Edits to a minibinder against a Priestia XRE family regulator

The target is an XRE family transcriptional regulator from Priestia, possibly a single domain of it.

Target sequence: MLWQEKAKTKLGKFLHKYDIPQSELHKWTNKYVSQTMISRMCVEKEYTPTTDKVNAILKALRKYVDNDVTYEDFWM

Starting binder sequence: SLEEETRQKRKLLDKLIVIAEDVPDDSLATLLKILMHKMAKAGVSKEGIEEFAKKVSKMSPKEIKEELAKMAEKLKKIVEALEKEVEEENQ

Structure prediction before any mutation:
């Protein structure tokens, strides 16, 4: 199903689980990580974000969602 | 177990504090949904969560943050007492 394919990554599934819009995550990174880049992180399993983008996403998720998330939860 | 319940209540407390002090007003709708998820994990009944949702639906962002701060003060006392009890059981 196409919507399930669009949420292929662990990050994509996590945002879906908590009903977090990509626009909110963008805002939570102080707009540092664009919505386009977040979309790529949610659907492209082969996409390897740069370390600064990864850290911005993790900082936002730890602050607003779950303090215990790690790099390995989403990119390993 | 008492240890797991205490841990979930600590996580709820930490989230209450963050939302009360350090979030944009226009993120409150999303963050309150996440908070209600953590309330359920911490053992708050479905009815308690529904009452909370109804109460905050009538509030401004400032009033919501003030209410969450009050909840955090009450929960802090409970969590600290429970953490003491967990430590005593581990001795």
């Amino acid at each position: 199903m196409l919507w399930q394919e669009k949420a292929k990554t662990k990050l994509g599934k996590f945002l879906h689980k908590y009903d977090i819009p990509q626009s909110e995550l963008h805002k939570w990174t102080n707009k540092y990580v664009s919505q386009t880049m977040i979309s790529r992180m949610c659907v492209e399993k082969e996409y390897t974000p740069t370390t600064d983008k990864v850290n911005a996403i993790l900082k936002a998720l730890r602050k607003y969602v779950d303090n215990d998330v790690t790099y390995e939860d989403f990119w390993m | 177990s008492l240890e797991e319940e205490t841990r979930q209540k600590r996580k709820l407390l930490d989230k209450l504090i963050v939302i009360a002090e350090d979030v944009p007003d226009d993120s409150l709708a999303t963050l309150l949904k996440i908070l209600m998820h953590k309330m359920a994990k911490a053992g708050v009944s479905k009815e308690g969560i529904e009452e909370f949702a109804k109460k905050v639906s009538k509030m401004s962002p400032k009033e919501i943050k003030e209410e969450l701060a009050k909840m955090a003060e009450k929960l802090k006392k409970i969590v600290e007492a429970l953490e003491k009890e967990v430590e005593e059981e581990n001795q």

Every structure here, and every gain, loss or absence of change, was computed rather than measured.

The first design carried E89Q, in helix 4 of the binder, where the glutamate had no lasting contact with the target. By the model, it was about as likely to bind as the start, which remained the working design. The glutamine made no contact either, so the lost charge probably lay too far away to matter.

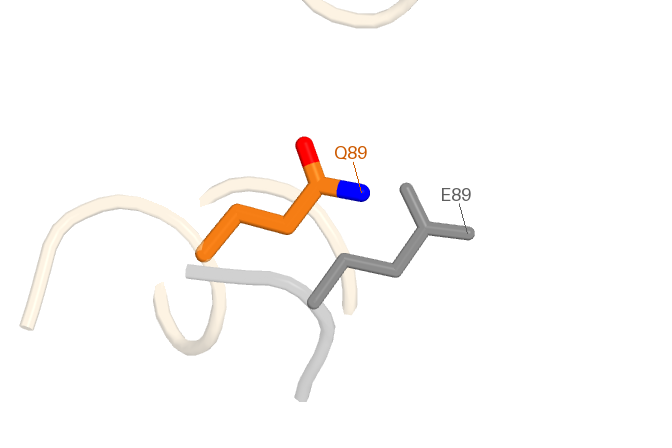
E89Q, with no target residue near enough to draw; close-ups show old side chains in gray, new ones in orange and target residues in blue. Only one of the repeated predictions is pictured each time, with dashes for its possible hydrogen bonds; the text counts only contacts that most of the models share.

The second design combined K15D, V18T and K38L. In helix 1, K15 had hydrogen-bonded to the backbone of target K63 and Y64 and rested against Y64 and V65, while V18 lay against target K63. In helix 2, K38 had hydrogen-bonded to the backbone of target V65. The model rated this design less likely to bind, and it was dropped. No reliable placement emerged, so its contacts could not be read. Leucine has no side-chain donor to replace that of K38, but any of the three edits could have contributed.

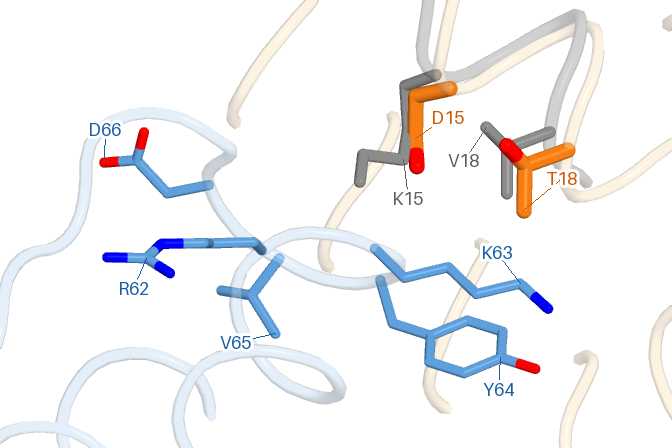
K15D and V18T beside target K63, Y64 and V65.

Next came S27K and K38I, both in helix 2. S27 had hydrogen-bonded to target E24 and W28, and K38 to the backbone of target V65. The pair was less likely to bind, by the model, and was set aside. The docking was uncertain. A long lysine may have crowded the serine's site, close to the target's own K27, and isoleucine could not keep the backbone bond.

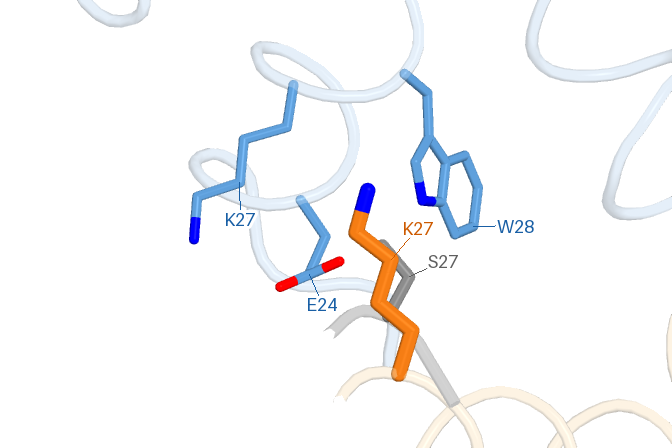
S27K beside target E24, K27 and W28.

The fourth design joined S27N to L31F. The serine had bonded to target E24 and W28, and L31, a helical turn further on, had sat against target W28 and Y64. The predicted chance of binding fell, and neither edit was kept. The model found no dependable arrangement. Both replacements are larger, so crowding around target W28 is a plausible cause.

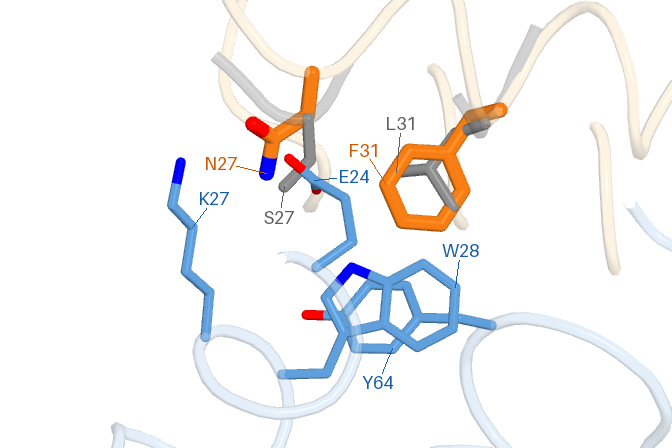
S27N and L31F among target E24, K27, W28 and Y64.

E5A removed a glutamate early in helix 1 that had no persistent target contact. It left the modelled likelihood of binding essentially unchanged and was not carried forward. The alanine also stayed clear of the target, which probably explains the indifference.

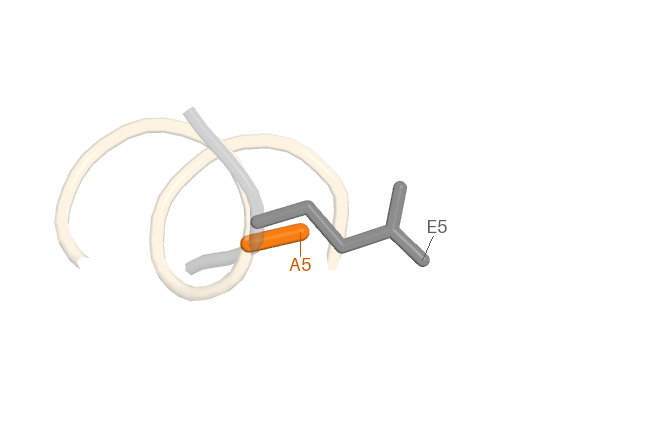
E5A, with no target residue close enough to draw.

The sixth design carried D22I, S27T and L31V. D22, in helix 1, had lain against target K63 and formed a salt bridge with it. S27 had bonded to target E24 and W28, and L31 had touched W28 and Y64. By the model, binding was about as likely as before, and the working design stood. T27 kept the serine's bonds and added contact with target Y64, while I22 only grazed K63 and V31 only grazed W28 and Y64. Binder K15 lost its bond to the target K63 backbone. Either the lost contacts mattered little or the threonine made up for them.

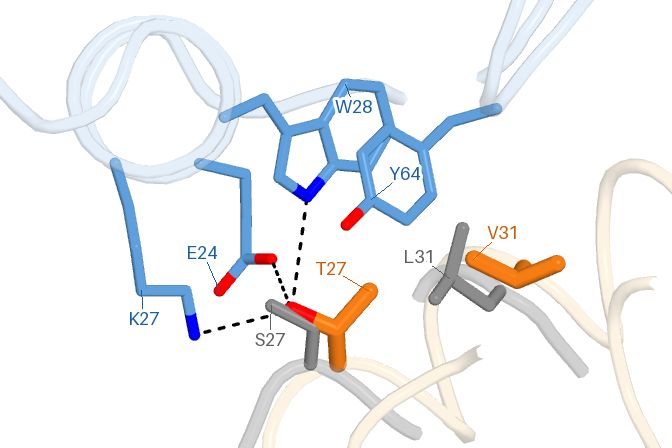
S27T and L31V near target E24, K27, W28 and Y64.

D26W, T30N and I34L all fell along helix 2. D26 had formed a salt bridge with target K27, T30 had leaned on target W28, and I34 had nestled against target I20 and V65. This design was predicted to be less likely to bind and was discarded. With no trustworthy complex to inspect, the cause is open: the edits removed a charge pair, made position 30 more polar and reshaped a hydrophobic contact all at once.

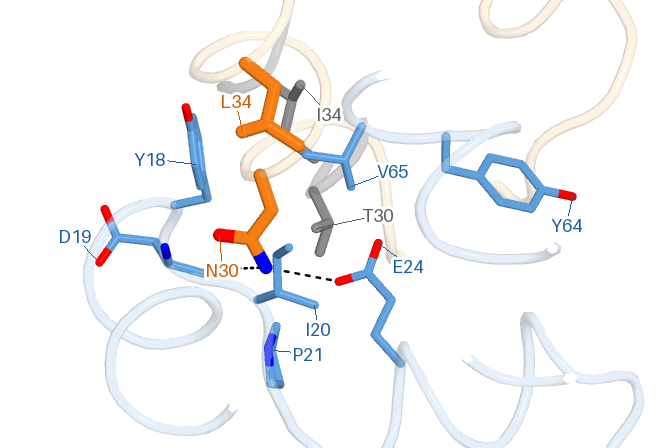
T30N and I34L near target I20, P21, E24 and V65.

The eighth design combined K15F, A29E and I34P. K15 had contacted target K63 through V65, A29 in helix 2 had no regular partner, and I34 had touched target I20 and V65. The model judged it less likely to bind, so the working design was retained. Its position on the target was unresolved. Proline lacks the backbone NH that a helix needs and may have distorted helix 2, though its effect was not isolated.

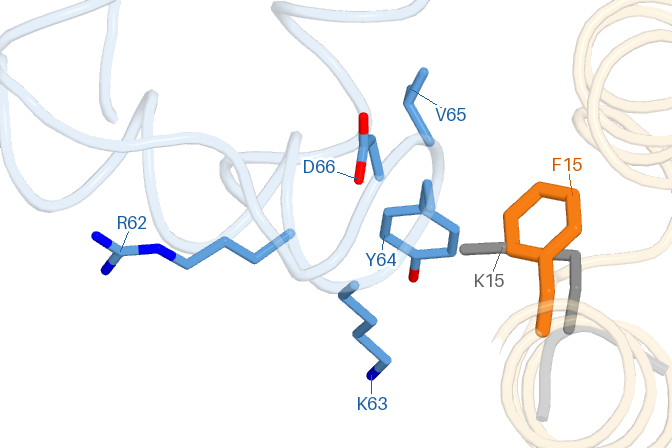
K15F beside target K63, Y64 and V65.

D26Q, S27W and L31E followed. The old residues had supplied the salt bridge to target K27, the bonds to target E24 and W28, and the nonpolar contact with target W28 and Y64, respectively. Binding became less likely, by the model, and the edits were dropped. No convincing binding mode appeared. Tryptophan may have been too large for the serine's place, and a charged glutamate may have been costly to bury beside aromatic rings.

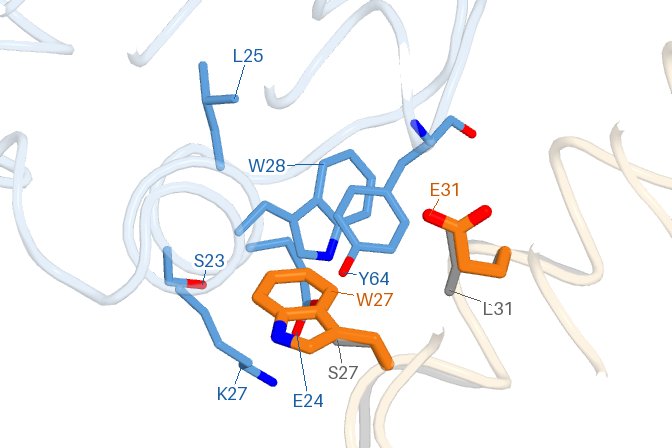
S27W and L31E near target E24, K27, W28 and Y64, with the variant overlaid on the earlier design's pose.

R7Y replaced a helix 1 arginine that had only brushed target D68. The model saw no real difference in the likelihood of binding, and R7 stayed. The tyrosine hydrogen-bonded to target D68, and binder K11 gained a salt bridge to target D66. Such polar contacts at the edge of an interface compete with water, which may be why they added little.

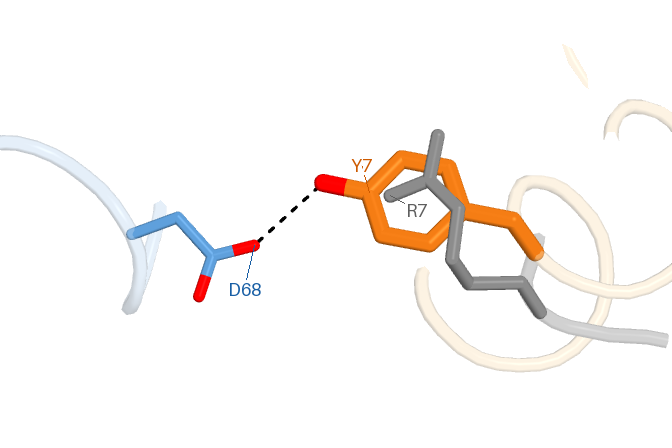
R7Y beside target D68.

The eleventh design changed only L31, the leucine against target W28 and Y64, through L31Y. It was less likely to bind, by the model, and was not kept. The complex could not be modelled with confidence, but here a single edit was responsible. Together with the design containing L31F, this suggests that an aromatic ring fits poorly at position 31, even though its neighbors on the target are aromatic.

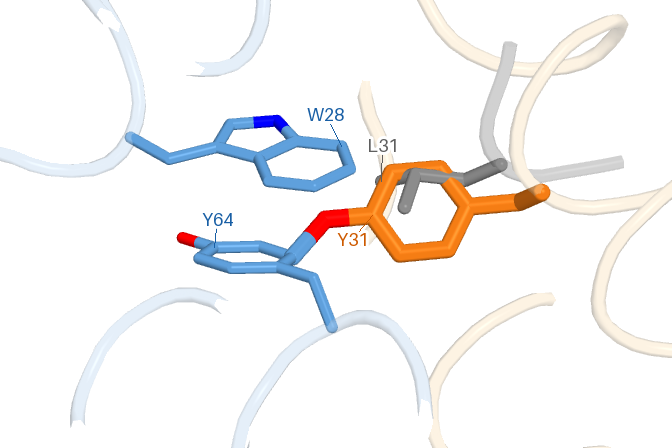
L31Y beside target W28 and Y64.

V23W, I34M and K38L came together. V23, in the loop between helices 1 and 2, had touched target Y64. I34 had touched target I20 and V65, and K38 had bonded to the V65 backbone. The computed likelihood of binding dropped, leaving the working design in place. No clear docking was found. Bulk at 23 or a more flexible side chain at 34 could have hurt, and once again position 38 had lost its donor.

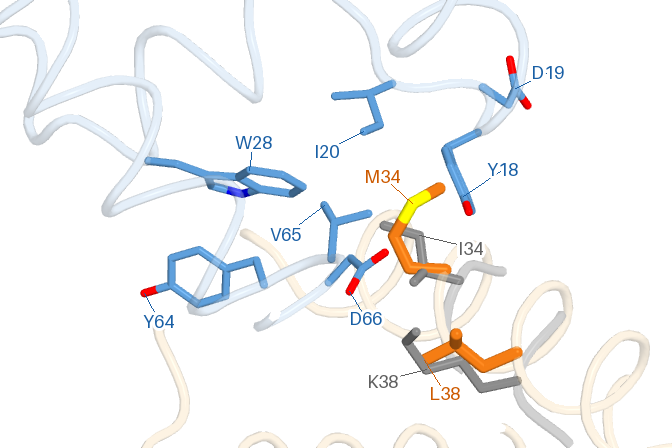
I34M and K38L near target Y18, I20, V65 and D66.

The thirteenth design carried R7E, L31R and I34V. R7 had been in marginal contact with target D68, L31 had lain against target W28 and Y64, and I34 against target I20 and V65. By the model it was less likely to bind, and it too was dropped. Its placement was unreliable. Possible causes include repulsion between E7 and target D68, a long charged side chain at 31, and a gap left by the smaller valine.

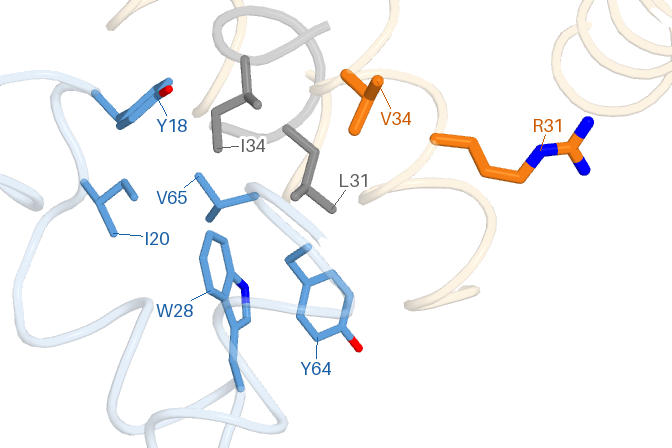
L31R and I34V near target I20, W28, Y64 and V65, with the variant overlaid on the earlier design's pose.

K15E reversed the charge of the helix 1 lysine that had bonded to the backbone of target K63 and Y64 and rested against Y64 and V65. The model rated this design far more likely to bind, and it became the working design. E15 only skimmed target Y64 and V65, but binder K11 gained a salt bridge to target D66, and binder V18 came against target Y64.

These contacts do not fully explain so large a gain, since the same K11 bridge had appeared with R7Y to no effect. Removing a positive charge near target R62 and K63 may have let helix 1 settle better. K15D and K15F had also removed that charge, but alongside other edits that could have masked a benefit.

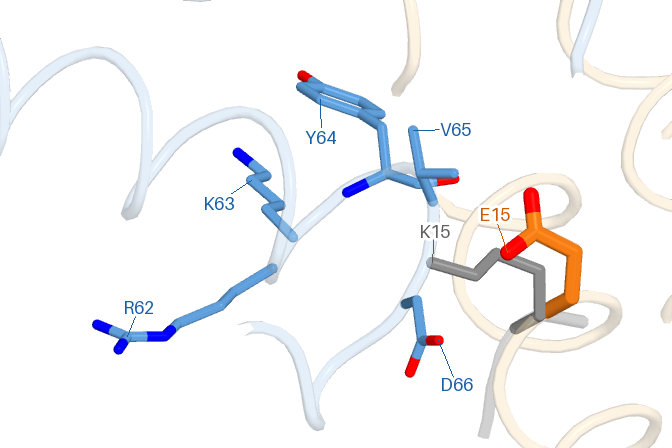
K15E beside target R62, K63, Y64, V65 and D66.

On this background came K9L, D14N and K38H. K9 and D14, in helix 1, had no stable target contacts, and K38 had bonded to the backbone of target V65. The result was more likely to bind, by the model, and all three edits entered the working design. H38 preserved the backbone bond, N14 lightly touched target N67, and L9 made no contact. Binder K41 gained a hydrogen bond to target Y18, while binder S27, T30 and K33 lost their links to target W28, I20 and D19, respectively. No edit can be credited alone, but histidine could still donate a hydrogen bond, unlike the leucine and isoleucine tried at 38.

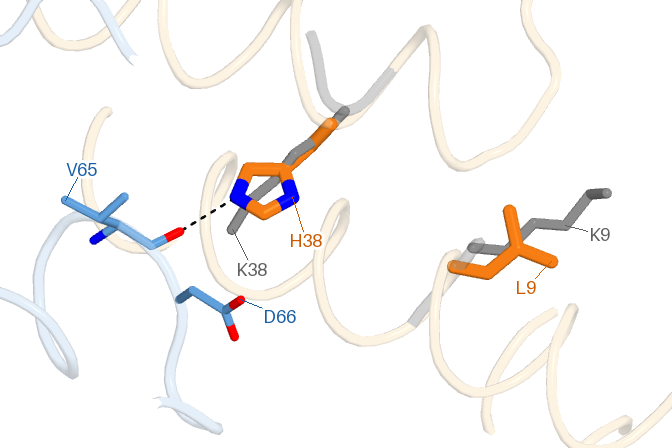
K38H and K9L, with target V65 and D66 drawn.

K74E reversed a charge in helix 4, at a position without a steady partner on the target. The predicted likelihood of binding hardly moved, and the edit was left out. E74 remained out of contact, which probably accounts for this. Binder T30 regained its contact with target I20, with no evident benefit.

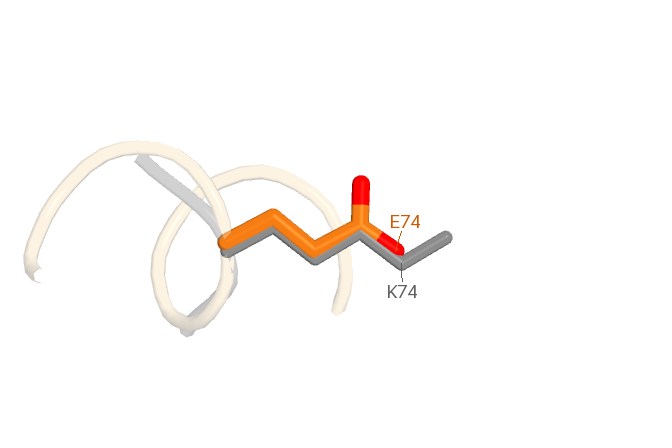
K74E, with no target residue within drawing range.

The seventeenth design paired S27G with L31Q. In the working design, S27 had hydrogen-bonded to target E24 and K27, and L31 had sat against target W28 and Y64. By the model, the pair made binding more likely, and this became the working design. G27 scarcely reached target E24, while Q31 lay against target Y64 and hydrogen-bonded to its backbone. Binder D22, V23 and I34 gained close contacts with target K63, Y64 and W28, respectively. Glycine may have allowed a closer approach, and glutamine offered a donor without a ring or a charge. The two effects were not separated.

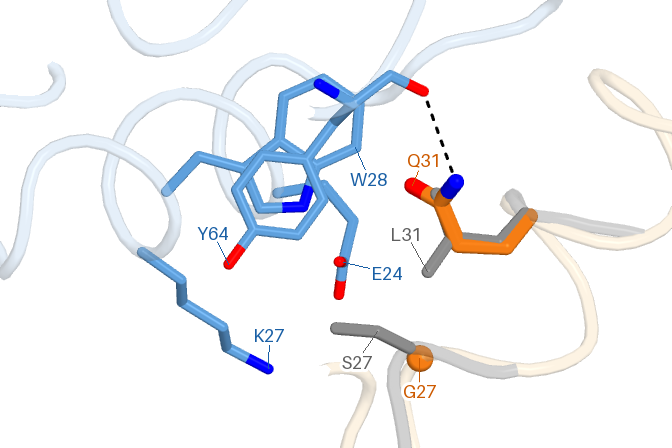
S27G and L31Q among target E24, K27, W28 and Y64.

A29K, T30I and E89Q were then combined. Only T30 had a regular contact, by now with target E24. The design came out less likely to bind in the model and was not adopted. I30 touched target P21 as well as E24, binder K11 came against target D66, and K29 and Q89 stayed free. The added contacts do not explain the decline. E89Q had been neutral in the starting design, so suspicion falls on the helix 2 edits, perhaps on a nonpolar isoleucine beside the charged E24.

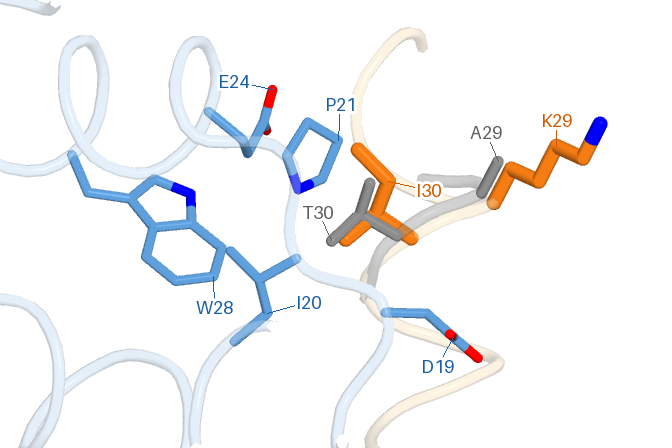
T30I and A29K near target D19, I20, P21, E24 and W28.

Another design carried G27S, K46E and K74E. G27 had made only faint contact with target E24, and the lysines, in helices 3 and 4, had made no lasting contact. It was far less likely to bind, by the model, and the working design was kept. S27 restored a hydrogen bond to target E24, binder K11 touched target D66, and neither glutamate engaged the target. K74E had been neutral earlier. The serine may have obstructed the fit reached with Q31, although an indirect effect of the charge reversals cannot be excluded.

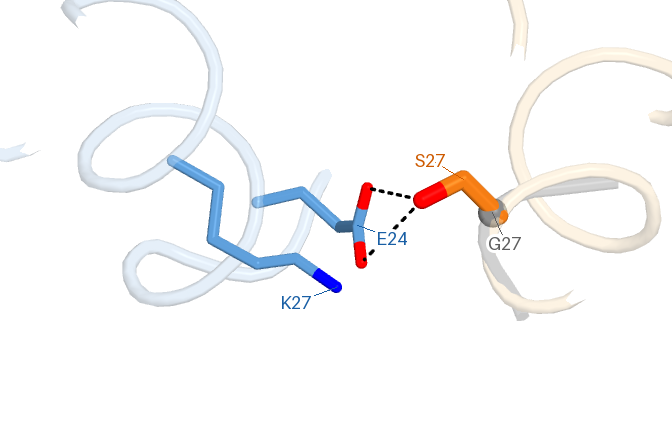
G27S beside target E24 and K27.

The best design overall was the seventeenth, carrying K9L, D14N, K15E, S27G, L31Q and K38H. By the model, it was far more likely to bind than the start, and its interface was predicted with confidence.

Final binder sequence: SLEEETRQLRKLLNELIVIAEDVPDDGLATQLKILMHHMAKAGVSKEGIEEFAKKVSKMSPKEIKEELAKMAEKLKKIVEALEKEVEEENQ

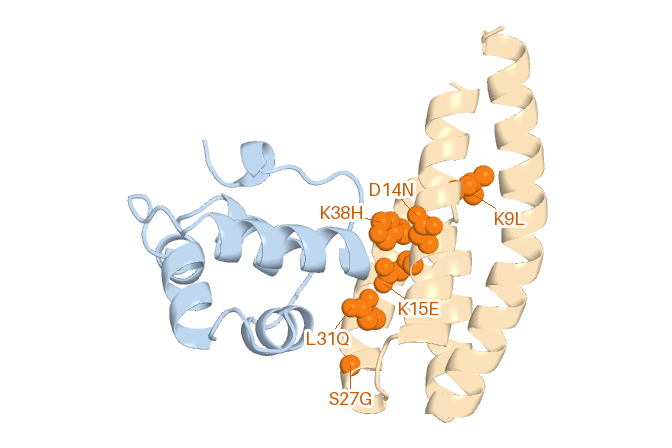
The final complex, with the target in pale blue, the binder in pale orange and side chains that differ from the start as orange spheres.

The predictions favor a binder that covers this target's hydrophobic patch closely and meets its backbone with hydrogen-bond donors. Binder I34 lay against target Y18, I20, W28 and V65, with V18 and V23 on target Y64 and H37 on target Y18. Glutamine at 31 and histidine at 38 bonded to the backbone of target Y64 and V65. Around this center, binder R7 and K11 paired with target D68, K11 also with D66, D22 with K63, and D26 with K27, while binder K41 bonded to target Y18. Glutamate in place of lysine at 15 gave the clearest gain from a single edit, and glycine was favored at 27 in company with Q31.

The predictions argue against tyrosine at 31 and, less firmly because the edits came in groups, against other aromatic or charged residues there, anything larger than threonine at 27, aliphatic residues at 38, and any of the tested replacements for I34. Single edits at the distant positions 5, 74 and 89 changed little, and added contacts did not by themselves make predicted binding more likely.